User: The target is the ribonuclease P protein component from Rhodothermus marinus.

Target sequence: MRLLYRVVPRSEVGADVPVQVGFSAGRQARRAVVRNRIRRLLRETYRLHQHPLVELFRNRPDTLTLMILYRADPAVARECIRRDLPEALRRLTEQLKNTLLEG

Starting nanobody, numbered sequentially along the chain: DVQLQESGGGLVQAGGSLRLSCAASGSILSLNITGWWRQAPGKEREFVARILDGKSTYLADSVKGRFTISIDSAENTLALQMNRLKPEDTAVYYCFALDQGSYWGQGTQVTVSS

Predicted structure:
């Protein structure tokens, strides 16, 4: 699992949203149906766990641009994403909370 | 991996000024966010100021109007100009950067005497 992110002024983003998120499957997912399944798994898992991160940026003048990548074996994607993405989001939220906002 | 090193701390009289600098191992202008936090004895770390994308500055209310944050691109340093210092500004000041991770300097002591 890899999270790539950048904090950007809302004026530089086409939508006025706290978090602008994208989802990517790695090169090991060679068929489109497999890539689409992985993206759906990422999006569904993100949506269930997004709230703390979205709240962190809701009243800020900036947007978190976030890309969530699954680059490992497609055969274990469901297990790995469901296990690892929630914890990665929690860690990112804590890191940003401790460096961007009043503690 | 970003390495950060603060300098410019010291002892100064209330009402005085001090300039902190933070050197970075890579291009400081390329970093997403750079800034300063401080920690007084017995207190939690407190946000001071940051620069977003080398352009947009934000300062905590407690230092607004007294402190200025800037980047010196020629020297590749982040600076904190601190004016009209008060005893309550006494703290260890930490440089930080956010760019695909959080990076912190070791801190520099600022002591403001009355």
């Amino acid at each position: 699992m890899r999270l790539l992110y950048r904090v950007v002024p809302r004026s530089e983003v086409g939508a006025d949203v706290p978090v602008q998120v994208g989802f990517s499957a790695g090169r090991q997912a060679r068929r489109a149906v497999v890539r689409n399944r992985i993206r759906r798994l990422l999006r569904e898992t993100y949506r269930l766990h997004q709230h703390p991160l979205v709240e962190l940026f809701r009243n800020r003048p900036d947007t978190l641009t976030l890309m969530i990548l699954y680059r490992a074996d497609p055969a274990v994607a469901r297990e790995c994403i469901r296990r690892d993405l929630p914890e990665a989001l929690r860690r990112l939220t804590e890191q940003l909370k401790n460096t961007l906002l009043e503690g | 991996d970003v390495q950060l090193q603060e300098s410019g701390g010291g002892l100064v009289q209330a009402g005085g000024s001090l300039r902190l600098s933070c050197a970075a191992s890579g291009s400081i202008l390329s970093l997403n966010i750079t800034g300063w936090w401080r920690q007084a004895p017995g207190k939690e770390r407190e946000f001071v100021a940051r620069i977003l994308d080398g352009k947009s500055t934000y300062l905590a209310d407690s230092v607004k109007g007294r402190f200025t944050i800037s980047i010196d691109s020629a020297e590749n340093t982040l600076a904190l100009q601190m004016n009209r210092l008060k005893p309550e500004d006494t703290a260890v000041y930490y440089c930080f950067a956010l760019d695909q991770g959080s990076y912190w300097g070791q801190g520099t002591q600022v002591t403001v005497s009355s």

Expert: Every structure and outcome here is a computed prediction, and nothing is measured.

User: What does Q100M do in the binder's CDR3?

Expert: Q100 rests against target L4 and Y5 and hydrogen-bonds to the Y5 backbone. The candidate ranks worse than the starting design, which remains the reference, meaning the best design so far. No reliable pose emerges, but methionine lacks the amide that makes this bond, a likely cost.

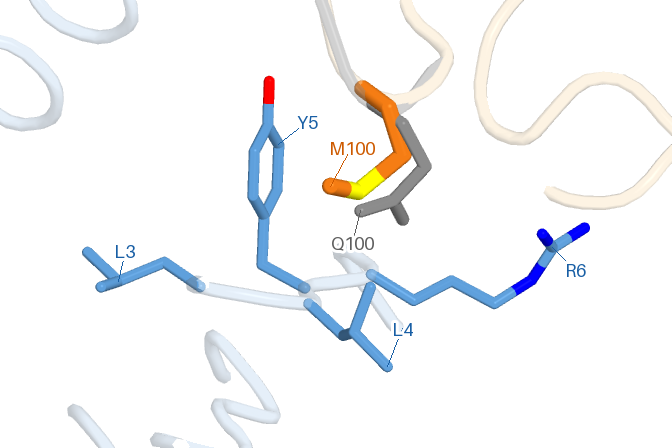
Q100M beside target L3, L4, Y5 and R6, with the old side chain in gray, the new one in orange and target residues in blue. Here and below, any dashes link polar atoms that lie close in one sampled model; the text follows the consensus of the predictions, so the two can differ.

User: And G101A, next door?

Expert: The backbone of binder G101 hydrogen-bonds to target Y5. Alanine is predicted to destabilize the complex greatly. The binder can no longer be placed with confidence, perhaps because the loop needs glycine's small size or backbone freedom.

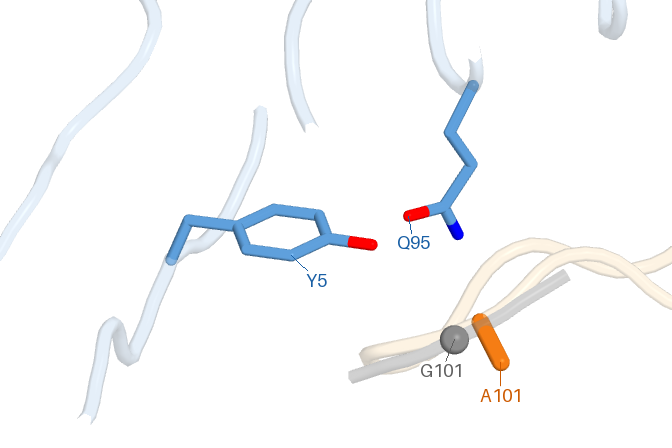
G101A with target Y5 and Q95.

User: How does L31F fare in CDR1?

Expert: Binder L31 only grazes target R6. The modelled interaction gets weaker. Phenylalanine stays just as peripheral, while binder D99 loses its salt bridge to target R6, so the effect may be indirect.

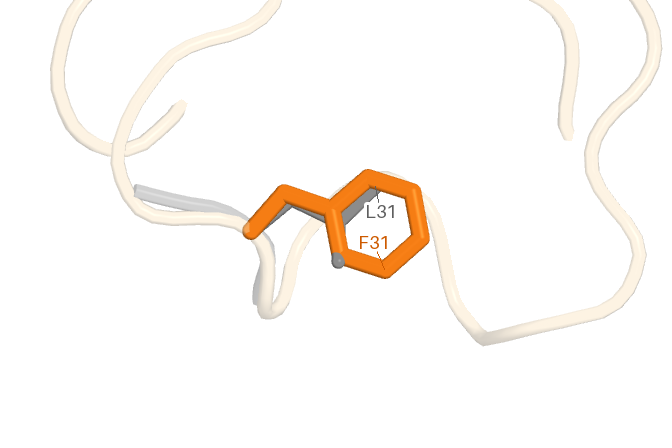
L31F, with no target residue near enough to draw.

User: What about L31M?

Expert: This replaces the same leucine at the fringe of target R6, and it also ranks worse. The pose is uncertain, and so faint an original contact does not explain the result.

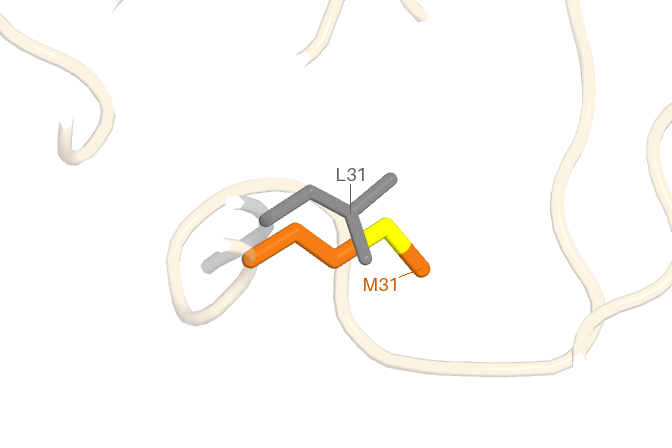
L31M, with no target residue within drawing range.

User: What happens with S102T in CDR3?

Expert: Binder S102 lies against target Q95 and hydrogen-bonds to it. The candidate ranks about the same, so the reference keeps serine. Threonine loses the packing but retains the bond, suggesting that the hydroxyl is what matters.

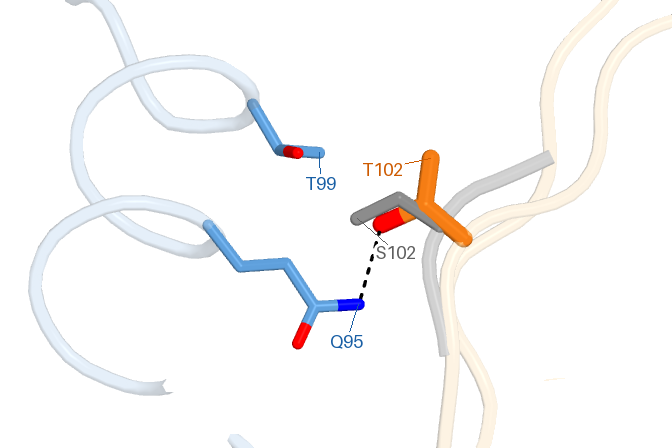
S102T with target Q95 and T99.

User: And L52R in CDR2?

Expert: Binder L52 sits against target V7 and P9. The modelled interaction gets much weaker, with no dependable pose. A long, charged side chain probably suits this nonpolar patch poorly.

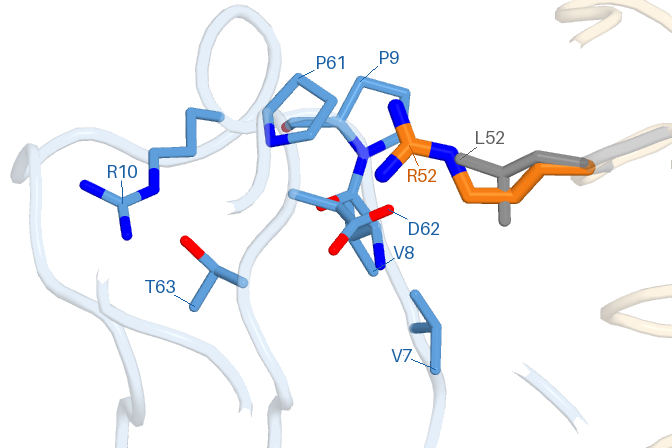
L52R laid onto the reference pose, near target V7, V8, P9, R10 and D62.

User: What does Q100N do?

Expert: Binder Q100 touches target L4 and Y5 and bonds to the Y5 backbone. Asparagine is predicted to stabilize the complex, and this candidate becomes the reference. N100 keeps the L4 contact and the hydrogen bond but gives up packing against Y5. Being shorter, it may hold the same amide in place with less flexibility to lose.

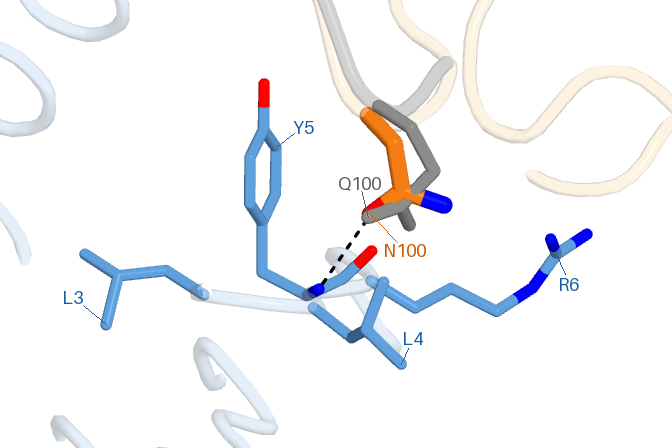
Q100N with target L3, L4, Y5 and R6.

User: How about S30R+L31P+I33T in CDR1?

Expert: Binder S30 and L31 skim target R6, while I33 leans on target V7. The candidate ranks far worse and has no credible pose. Arginine could repel R6, proline could distort the loop, and threonine offers less nonpolar surface, but their effects cannot be separated.

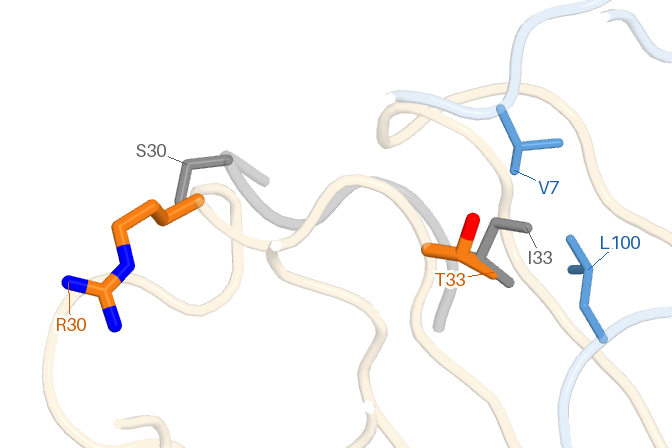
I33T and S30R with target V7 and L100.

User: And L29D+K55R+Y58T?

Expert: None of these binder residues, in CDR1 and CDR2, touches the target consistently. The modelled interaction gets stronger, and all three edits join Q100N in the reference. R55 forms a salt bridge with target E12, T58 brushes target E102, and D29 still has no steady partner. Target R6 gains a hydrogen bond to the binder's S30 backbone and loses its salt bridge to binder D99. The new charge pair is a plausible contributor, though no edit is tested alone.

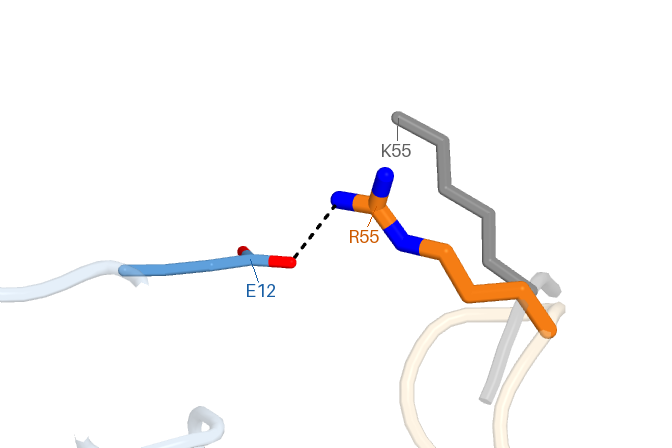
K55R with target E12.

User: What comes of S56Y?

Expert: Binder S56, in CDR2, has no lasting contact with the target. The candidate ranks better and becomes the reference. Y56 lies against target P9 and hydrogen-bonds to target E12, while binder W37 and T58 gain packing against target N98 and E102, respectively. Tyrosine seems to span a gap that serine cannot, offering a ring to the proline and a hydroxyl to the carboxylate.

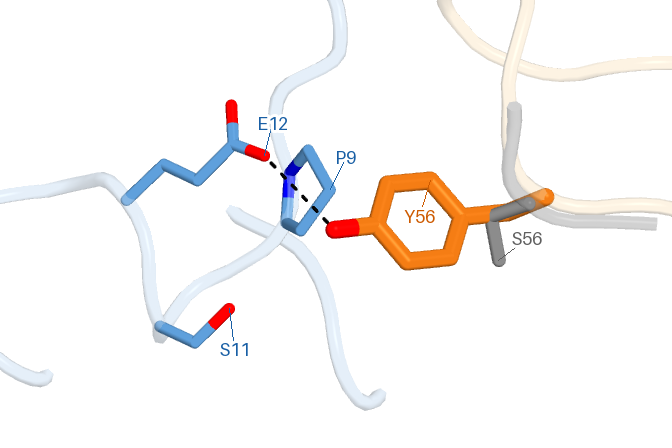
S56Y with target P9, S11 and E12.

User: What about G101P?

Expert: Binder G101 still bonds through its backbone to target Y5. Proline is predicted to destabilize the complex severely, leaving the pose unresolved. It restricts the backbone and removes the amide hydrogen. Since alanine also fares badly, the position appears to need glycine itself.

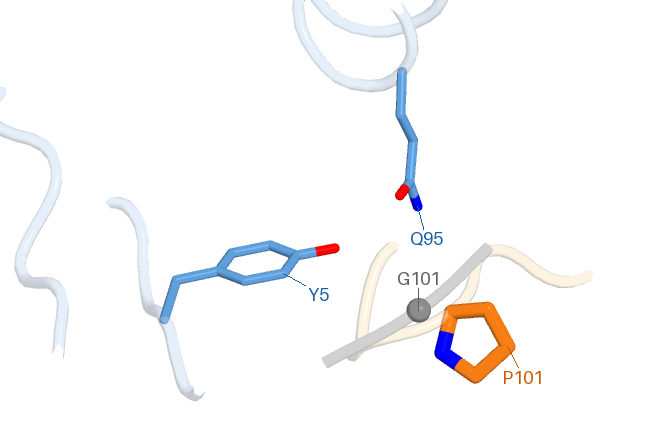
G101P with target Y5 and Q95.

User: How does N32I+R50N+F96T fare?

Expert: Binder N32 contacts target R6 and V7 and hydrogen-bonds to the V7 backbone. Binder R50 touches target L100, bonds to the L101 backbone and pairs with E102, while binder F96 meets target T99. The modelled interaction gets far weaker. No trustworthy pose remains, possibly because several anchors change together, and no single edit can be blamed.

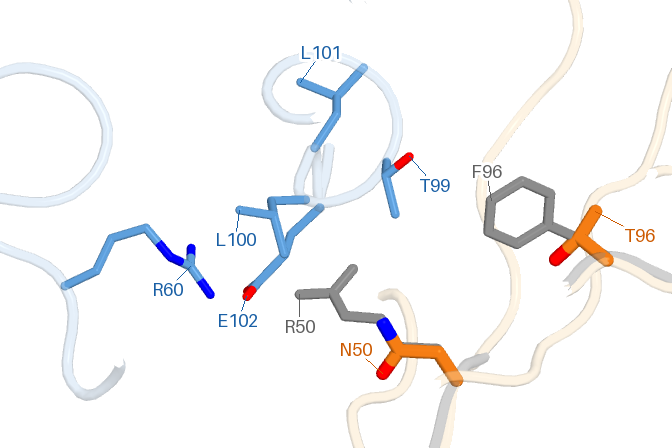
R50N and F96T laid onto the reference pose, with target R60, T99, L100, L101 and E102.

User: And N100Q, which restores the starting residue?

Expert: Binder N100 touches target L4 and bonds to the Y5 backbone. The candidate ranks worse, so asparagine stays. Glutamine makes the same contacts, while binder W37 gains target T99 and binder T58 loses its packing with target E102. The local contacts do not explain the difference, but the shorter amide is favored in both backgrounds.

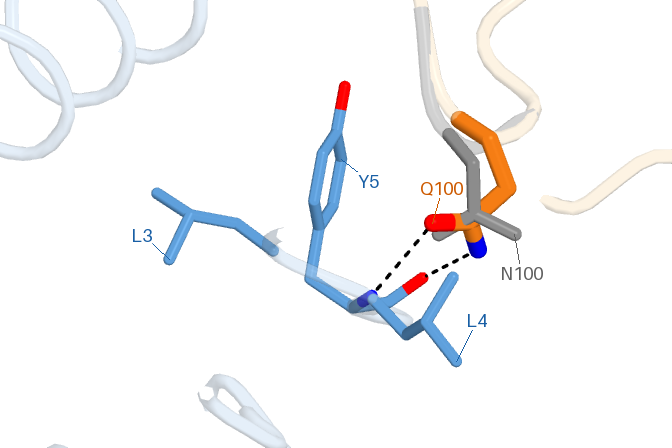
N100Q with target L3, L4 and Y5.

User: What does R50L do?

Expert: Binder R50, in CDR2, engages target L100, L101 and E102, although it lies near the like charge of target R60. Leucine is predicted to destabilize the complex greatly. L50 finds no steady contact. Binder W37 gains a bond to the target's T99 backbone, but binder S30 and S102 lose their hydrogen bonds and T58 its packing. Arginine's reach, salt bridge and backbone bond apparently outweigh any repulsion.

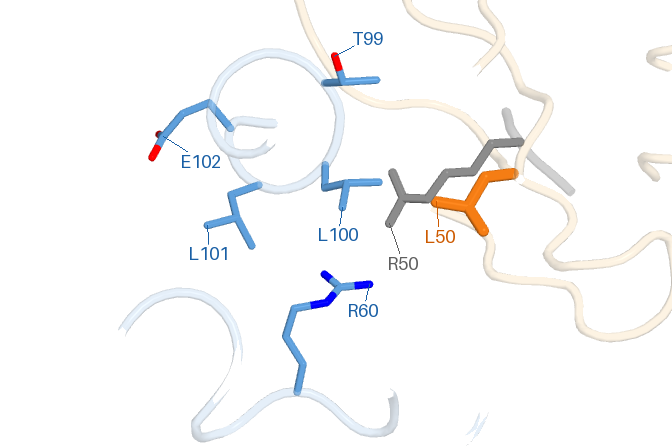
R50L with target R60, T99, L100, L101 and E102.

User: What happens with N100W?

Expert: Binder N100 holds its small amide against target L4 and the Y5 backbone. The candidate ranks far worse. Tryptophan spreads over target L4, Y5, R6 and T65, and bonds to Y5 backbone to backbone. Binder D1 gains a salt bridge with target R2, but binder S30 loses its bond to target R6 and binder F47 its contact with target E102. The bulky ring may shift the whole binder, so broader local contact need not mean a better fit.

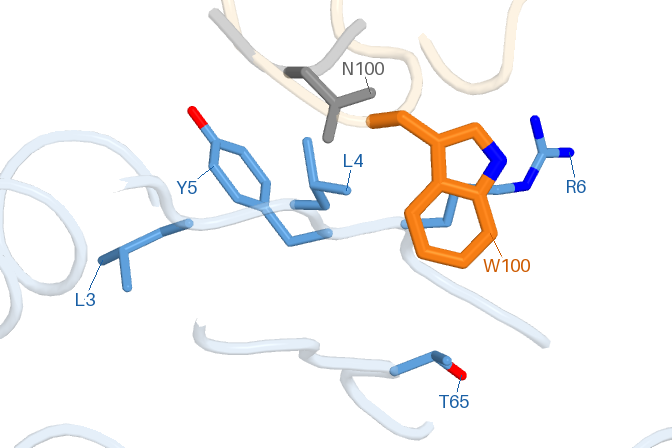
N100W with target L3, L4, Y5, R6 and T65.

User: And I33Y?

Expert: Binder I33 nestles against target V7 and T99. The modelled interaction gets much weaker, and no convincing pose appears. Tyrosine may be too large for this space between the target's strand and helix.

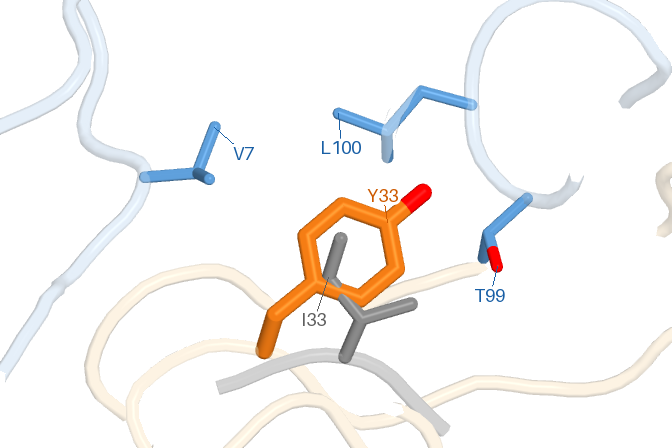
I33Y with target V7, T99 and L100.

User: How about N32T+R50A+Y56N?

Expert: Binder N32 bonds to the target's V7 backbone, R50 engages target L100 through E102, and Y56 meets target P9 and E12. The candidate ranks far worse and cannot be placed reliably. Given R50L, losing the arginine might suffice, though the other edits may contribute.

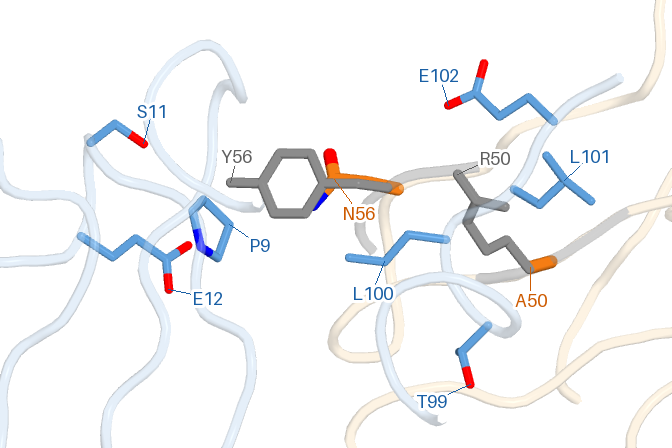
R50A and Y56N laid onto the reference pose, with target P9, E12, L100, L101 and E102.

User: What does S102D do?

Expert: Binder S102 touches and hydrogen-bonds to Q95 on the target's helix. Aspartate is predicted to destabilize the complex sharply, with no clear pose. Since threonine is tolerated, the likely problem is a charge where a neutral hydroxyl fits.

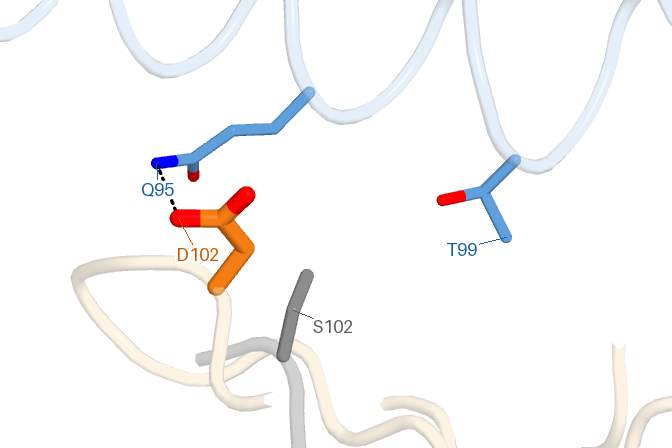
S102D with target Q95 and T99.

User: And L31D+N32D+N100I?

Expert: Binder L31 grazes target R6, while N32 and N100 bond to the backbones of target V7 and Y5, respectively. The modelled interaction gets far weaker, and the pose is undetermined. Neither aspartate nor isoleucine can donate a side-chain hydrogen bond as asparagine does, which may matter, but the edits' separate effects are unknown.

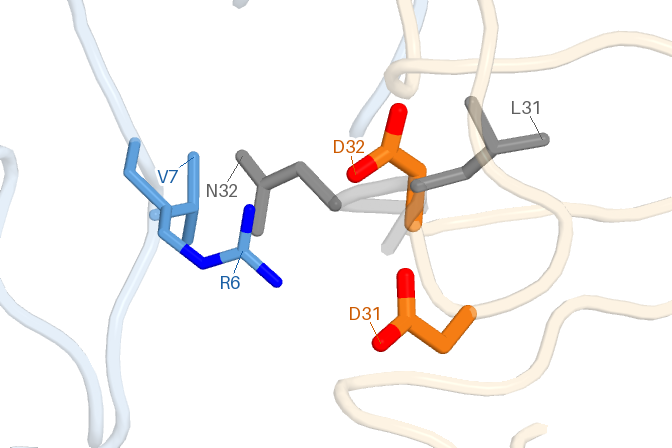
N32D and L31D laid onto the reference pose, with target R6 and V7.

User: Which design ranks best overall?

Expert: The reference carrying L29D+K55R+S56Y+Y58T+Q100N does. It ranks far better than the start, and its predicted interface is moderately confident.

Final sequence: DVQLQESGGGLVQAGGSLRLSCAASGSIDSLNITGWWRQAPGKEREFVARILDGRYTTLADSVKGRFTISIDSAENTLALQMNRLKPEDTAVYYCFALDNGSYWGQGTQVTVSS

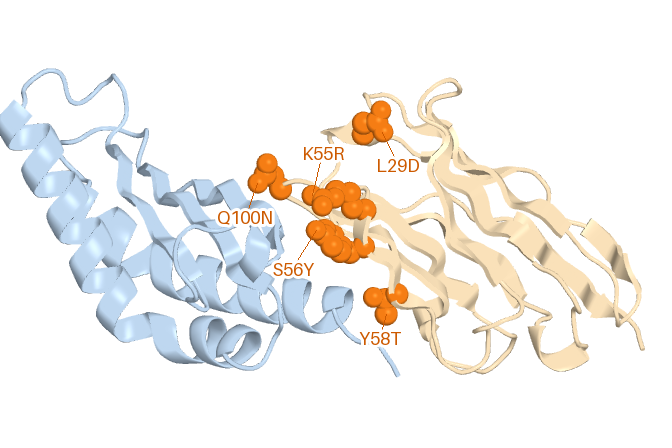
The whole final complex, with the target in pale blue, the binder in pale orange and side chains that differ from the start as orange spheres.

User: What does this target want from a binder?

Expert: Along the target strand from L4 to V7, the predictions favor compact hydrogen-bonding partners: asparagine at binder position 100, glycine at 101 and probably asparagine at 32, which is only changed alongside other edits. They also favor moderately sized nonpolar side chains, binder I33 and L52, against target V7.

At the target helix and the loop after it, they favor a small hydroxyl at binder 102 facing target Q95, and arginine at binder 50 reaching target L101 and E102. Binder W37, F96 and L98 supply packing here, though none is tested alone. Around target P9 and E12, they favor tyrosine at binder 56, possibly helped by arginine at 55.

The predictions disfavor large rings at binder 33 or 100, arginine at 52, aspartate at 102, and replacing R50 or G101. Even the peripheral binder L31 ranks better left as it is.